The target was a flavin reductase-like domain-containing protein from Hyphomicrobiales, possibly just one domain of the full protein. Its site was a patch of strands and adjoining loops, and the binder was a 112-residue nanobody.

Target sequence: MPPDDVELRRVFGHFATGVAVVTAQSGEGRAGVTVNSFSSLSLKPPLVLFSLTRSLRSLPVFLEAGRIGINILAAGQRDISHRFATMGADKWADTPLSVGPHGAILIDDALAHLECERHEAVDGGDHVILICRVLDVRANPGDPLMFYRGGYLPESGGRGGSTLGRSADRVTRARS

Starting nanobody: EVQLVESGGGLVQAGGSLRLSCVASGIIPDNDVIAWYRQPPGNERDWVATIKRSIKNYADSVKGRFTVSRDNAKNTLYLQMNSLEPEDTATYYCWDLRRDIWGQGTLVTVSS

A model of the two together, with the target as the first chain:
Amino acid sequence: MPPDDVELRRVFGHFATGVAVVTAQSGEGRAGVTVNSFSSLSLKPPLVLFSLTRSLRSLPVFLEAGRIGINILAAGQRDISHRFATMGADKWADTPLSVGPHGAILIDDALAHLECERHEAVDGGDHVILICRVLDVRANPGDPLMFYRGGYLPESGGRGGSTLGRSADRVTRARS
Amino acid sequence: EVQLVESGGGLVQAGGSLRLSCVASGIIPDNDVIAWYRQPPGNERDWVATIKRSIKNYADSVKGRFTVSRDNAKNTLYLQMNSLEPEDTATYYCWDLRRDIWGQGTLVTVSS
């Protein structure tokens, strides 16, 4: 019998991650989605990756975009993480945004920014792996937003983090 | 609803200059990002320049030749384009990032 999806997610959540919002713009559309699937891949050439669910309505924007932003979130940015993880939310109106020196959409005050171009899209089952070539990076002082077993760290009020964690649980499944 | 209207495009010889305007129908806060993009014939839109407050960024292909500026009293952004090359031929659009609003574009044709 194949592993149960609930059990898989429970076990996967033991690998603590940072949290990122990936952004893209292509002609008529813009996209932003919270992920916890960011990974470095290569230094020469400079490559990174993240994965997006195939059911993401904004996936075509990421596949067509000339520039991709990767916004590694700071500890104080739980609200931004939740906003970009929630389907149907007006995620853009209250988010402080910039455009970087390479044209990527960036979220102000993130812990780190990467401006990238898409290198390759790879089949990953119910996800697409986007491998991106890094054009520029910037990091700021501060602590990262952390995700662990369906919740953010440090756990807020014992209970509140669990609620936000469920909204950002499988952040790679967020839709925009 | 805020609208953006570009103007100032036209035909110019290589080496020439043009100044594009983007007029907003409402107030655009100084802290909002406004950008210029261009779409060469048969191609996708490319980023050109961005302004937020006093911070300005440019695509490598236009650095040193193009300057973006803003006149808040007139709700207008400008793109000063100098030393134009045939590769600059495109429809130029302004874009309000926060509202995801595009203007209708203004055509620039640079003849050799």

The site centred on target residues Leu97 to Gly103, with Gln25, Arg30 and Ile105 nearby. Numbering runs sequentially along each chain, without an antibody scheme. All structures and binding outcomes here were computed, not measured. Each mutant was built on and compared with the incumbent, the best design up to that point.

The first mutant, p.Thr50Phe in CDR2, was predicted to bind far more weakly. The binder's threonine had rested against target Val99, but with phenylalanine no reliable complex emerged. The ring was probably too large for that space.

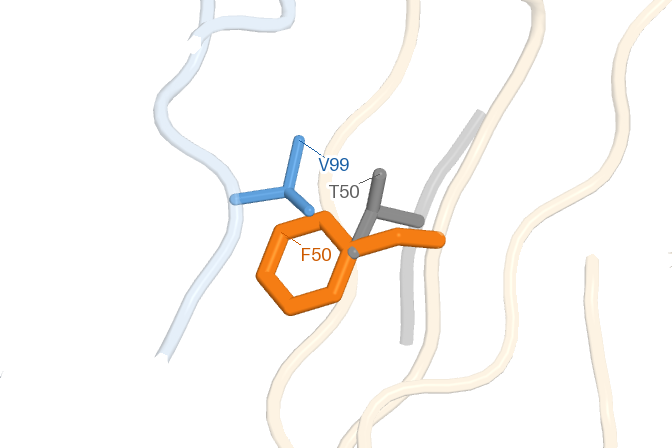
The p.Thr50Phe substitution beside target Val99, with the old side chain gray, the new one orange and target residues blue. In every panel, a dashed line is a polar contact in that particular model; the description keeps to bonds found in a majority of the models.

In CDR3, p.Arg98Glu was expected to hurt. Arginine had hydrogen-bonded to the backbone of target Ala93. Glutamate kept the main-chain bond to target Arg30 and touched target Leu97, but lost the Ala93 bond, plausibly because a carboxylate cannot donate to a carbonyl. Binder Lys52 also lost its hydrogen bond to target Ser98, and binder Trp95 its contact with target Ile105.

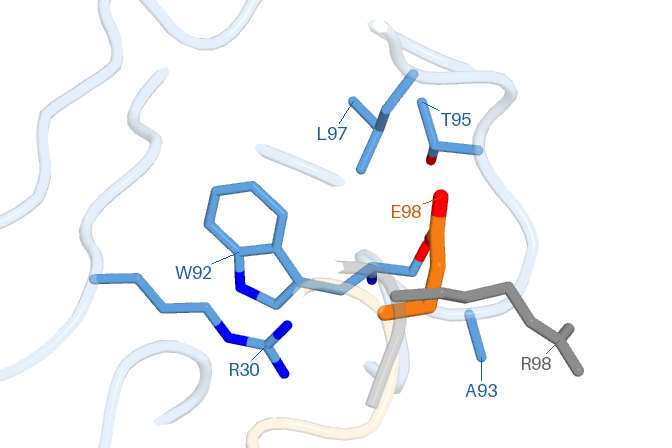
The p.Arg98Glu substitution with target Arg30, Trp92, Ala93, Thr95 and Leu97.

With p.Asp100Trp, also in CDR3, the modelled interaction got much weaker. Aspartate had lain against target Arg30 and formed a salt bridge with it. Tryptophan left the binder without a convincing placement, suggesting that this spot could not accommodate a bulky indole.

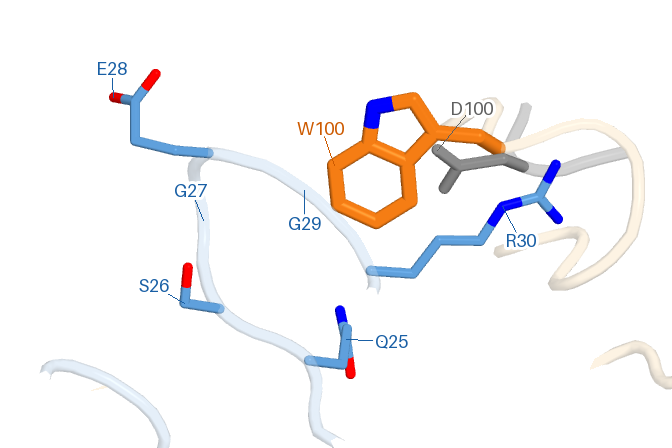
The p.Asp100Trp substitution beside target residues Gln25 through Arg30.

The CDR3 mutant p.Leu97Val was a poorer predicted binder. The binder's leucine had reached target Leu97 and Ile105, whereas valine, apparently too short, kept only the backbone hydrogen bond to target Arg30. Binder Arg98 gained contact with target Ala93, but binder Asp100 lost its salt bridge.

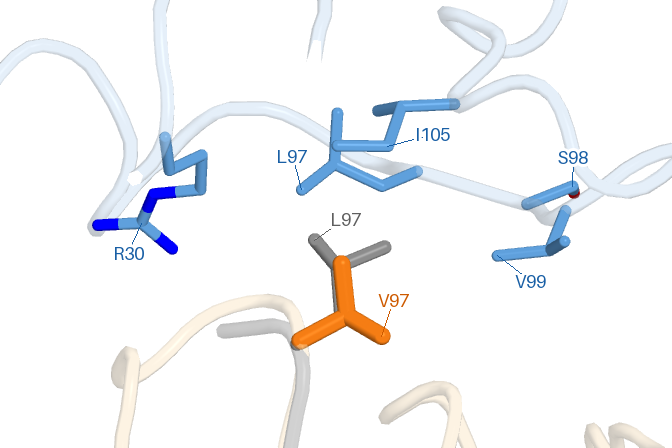
The p.Leu97Val substitution with target Arg30, Leu97, Ser98, Val99 and Ile105.

Back in CDR2, p.Tyr58Leu was predicted to be neutral. Either side chain only grazed target Pro101, so there was probably little to gain or lose. The starting design remained the incumbent.

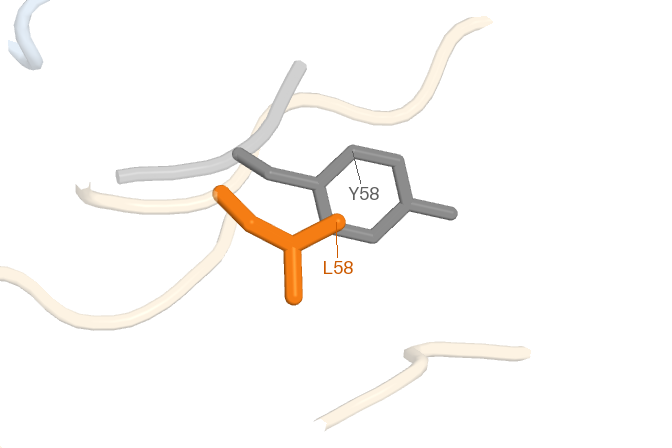
The p.Tyr58Leu substitution, with no target residue near enough to draw.

The p.Thr50Ser mutant was predicted to bind far more tightly and became the incumbent. Serine still lay against target Val99, while the binder's framework made new contacts, Tyr37 with target Gln25 and Arg45 with target Gly27. Removing threonine's methyl group may have let the nanobody settle closer. The gain came even though binder Asp100 lost its salt bridge to target Arg30.

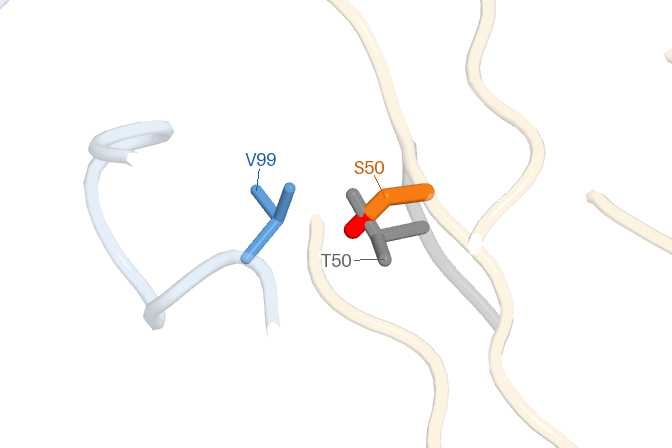
The p.Thr50Ser substitution beside target Val99.

Next, p.Trp95Phe at the base of CDR3 was predicted to be strongly deleterious. Tryptophan had spanned target Gln25 and Ile105, but phenylalanine reached only Gln25. Binder Arg98 also lost a hydrogen bond that it made to the backbone of target Trp92 in the incumbent. The larger ring system seemed necessary to cover this surface.

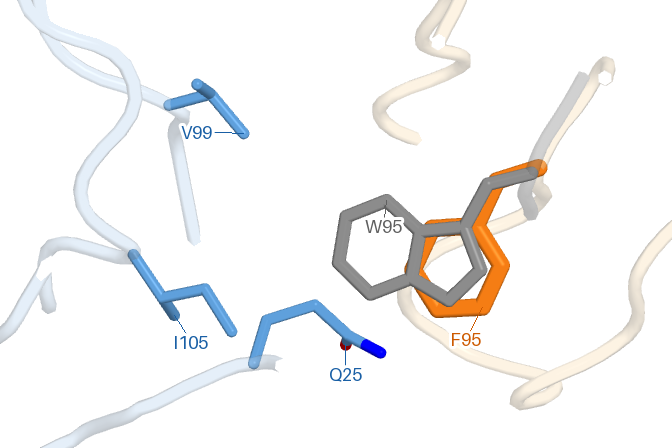
The p.Trp95Phe substitution with target Gln25, Val99 and Ile105.

The modelled interaction became much weaker with p.Ser50Met. Methionine touched target Val99 as serine had, but neighbouring binder Lys52 lost its hydrogen bond to target Ser98. As with phenylalanine, crowding was the likely cause, with the long side chain perhaps pushing CDR2 off the target strand.

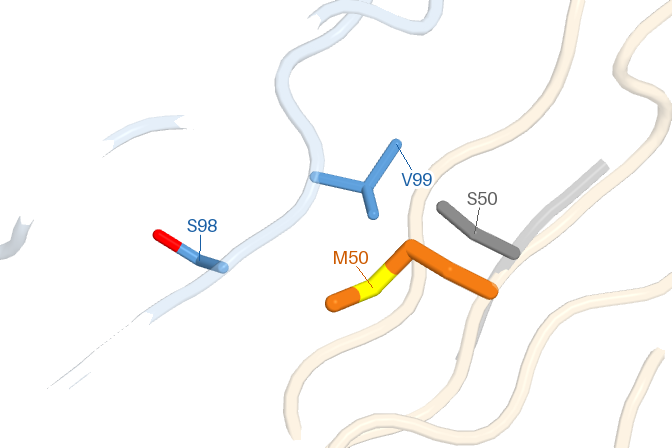
The p.Ser50Met substitution with target Ser98 and Val99.

In CDR1, p.Val33Phe was expected to hurt badly. Valine had sat against target Ser98 and Val99, and the mutant could not be placed with confidence. This looked like another close fit against the strand, with no room for a ring.

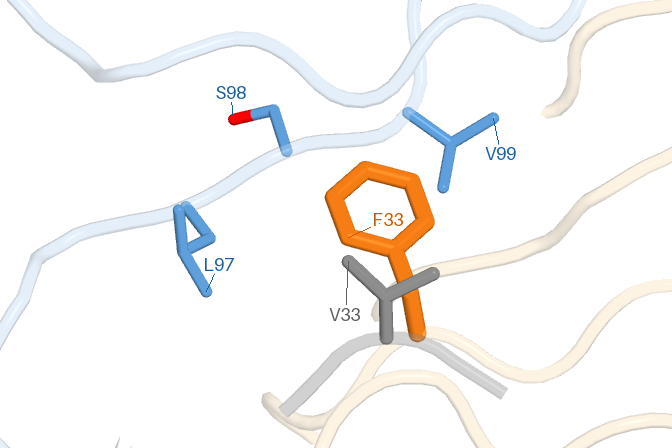
The p.Val33Phe substitution with target Leu97, Ser98 and Val99.

The CDR2 substitution p.Asn57Tyr was predicted to be beneficial and was carried forward alongside Ser50. Asparagine had hydrogen-bonded to the backbone of target Val99 and touched target Gly100 and Pro101. Tyrosine gave up the bond but kept the packing. Aromatic rings often lie well against proline and the exposed backbone at glycine, which may have more than compensated.

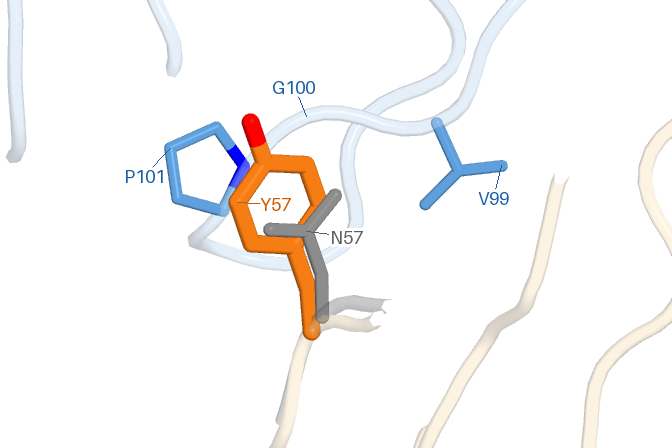
The p.Asn57Tyr substitution with target Val99, Gly100 and Pro101.

The p.Arg98Pro mutant was predicted to bind more weakly. In the incumbent, arginine touched target Ala93 and hydrogen-bonded to the backbones of target Trp92, Ala93 and Thr95. Proline retained only the main-chain bond to target Arg30. Binder Asp100 regained its salt bridge, while binder Arg45 left target Gly27. Like the glutamate result, this suggested that the target loop favoured a long hydrogen-bond donor.

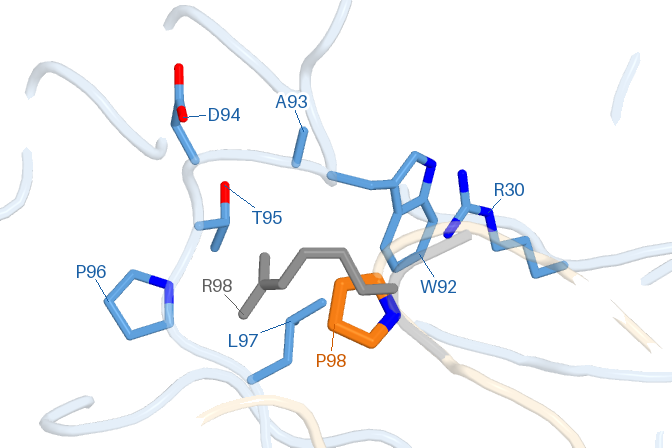
The p.Arg98Pro substitution with target Arg30 and residues Trp92 through Leu97.

Predicted binding was essentially unchanged by p.Tyr58Phe, so tyrosine stayed. Without the hydroxyl, the residue still only brushed target Pro101, consistent with a position at the margin of the interface.

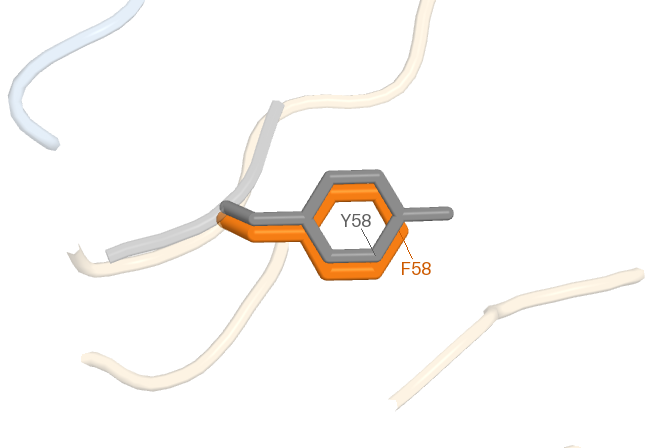
The p.Tyr58Phe substitution, with no target residue within drawing range.

The p.Asp100Asn mutant was a better predicted binder and took over as the incumbent. Aspartate had been touching target Arg30 without a salt bridge. Asparagine kept that contact and added a hydrogen bond to the backbone of target Glu28. Binder Arg45 traded its contact with target Gly27 for a salt bridge to Glu28, binder Trp102 met Glu28 too, and binder Leu97 packed against Arg30. A neutral amide, able to donate a hydrogen bond, plausibly suited the acidic neighbour better than a carboxylate did.

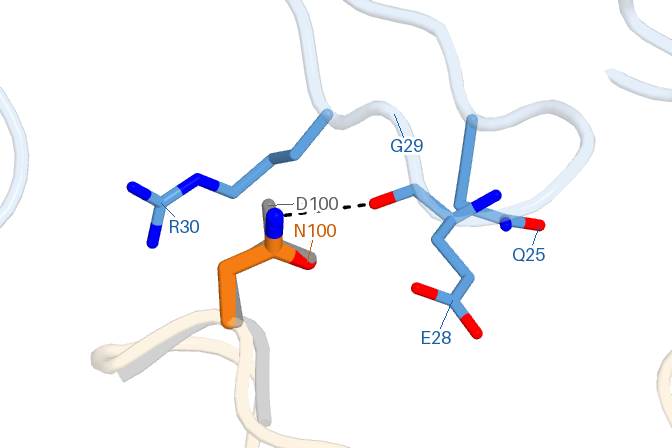
The p.Asp100Asn substitution with target Gln25, Glu28, Gly29 and Arg30.

With p.Tyr57Ile, the modelled interaction got weaker. Isoleucine still touched target Gly100 and Pro101, but binder Lys52 no longer packed against target Ser98. A branched aliphatic side chain may have matched this surface less well than a flat ring.

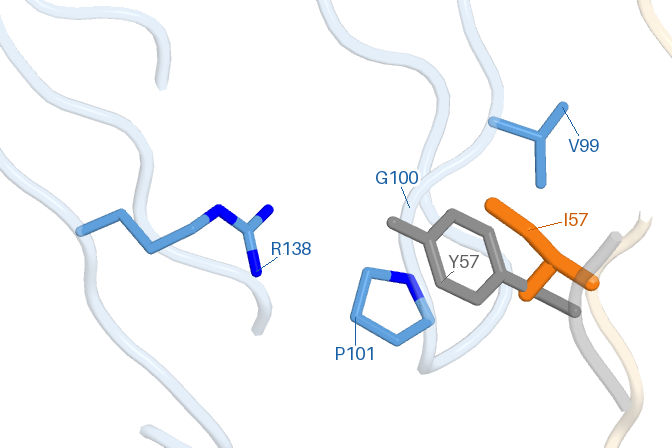
The p.Tyr57Ile substitution with target Val99, Gly100, Pro101 and Arg138.

The p.Tyr57Leu substitution was predicted to be deleterious as well. Leucine kept the same target partners, and the packing of binder Lys52 on target Ser98 was again lost, although binder Trp95 gained contact with target Arg30. Hydrophobicity alone therefore seemed insufficient to replace tyrosine.

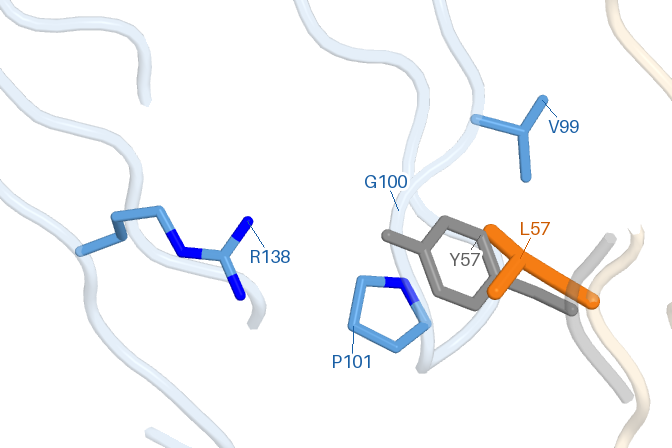
The p.Tyr57Leu substitution with target Val99, Gly100, Pro101 and Arg138.

For p.Ser50Asn, the prediction was neutral, and serine was retained. Asparagine kept the contact with target Val99 and added a hydrogen bond to its backbone. The contacts did not explain why this brought no gain, though the bond may have just offset the extra bulk.

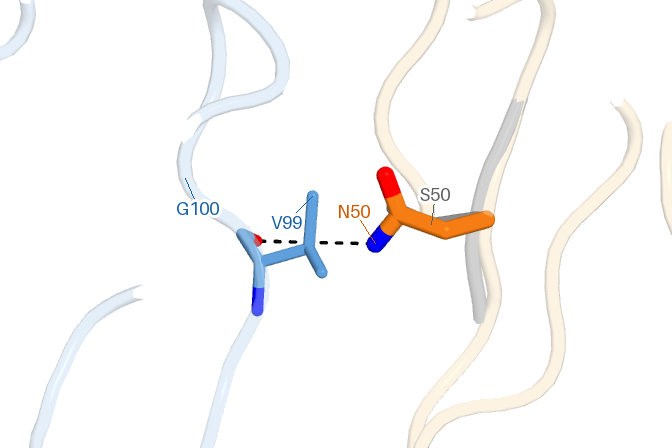
The p.Ser50Asn substitution with target Val99 and Gly100.

The best design overall was p.Thr50Ser/p.Asn57Tyr/p.Asp100Asn. It had a confidently modelled interface and was predicted to bind far more tightly than the starting nanobody.

Final sequence: EVQLVESGGGLVQAGGSLRLSCVASGIIPDNDVIAWYRQPPGNERDWVASIKRSIKYYADSVKGRFTVSRDNAKNTLYLQMNSLEPEDTATYYCWDLRRNIWGQGTLVTVSS

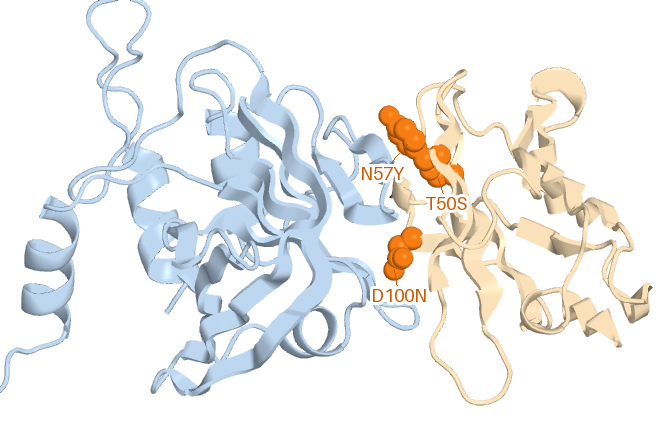
The whole final complex, with the target pale blue, the binder pale orange and the side chains that differ from the start as orange spheres.

Along the target's Ser98 and Val99, the predictions favoured compact binder side chains: valine at 33, and serine or asparagine at 50, where even threonine was much poorer. They favoured tyrosine at binder position 57 over target Gly100 and Pro101, while position 58 was indifferent to the changes tried. In CDR3, they favoured Trp95 and Leu97 to cover the surface around target Ile105, Arg98 to bond with the backbone of the target's Trp92 to Thr95 loop, and neutral Asn100 beside target Glu28 and Arg30.

Other binder residues supported the final model but were never varied. Lys52 bonded to target Leu97, Ser98 and Asp108, Trp47 covered target Val99 and Pro101 to Gly103, and Tyr37, Arg45 and Trp102 engaged the region of target Gln25 and Glu28. The predictions argued against bulky side chains at binder positions 33, 50 and 100, smaller ones at 95 and 97, aliphatic replacements at 57, and giving up the arginine at 98.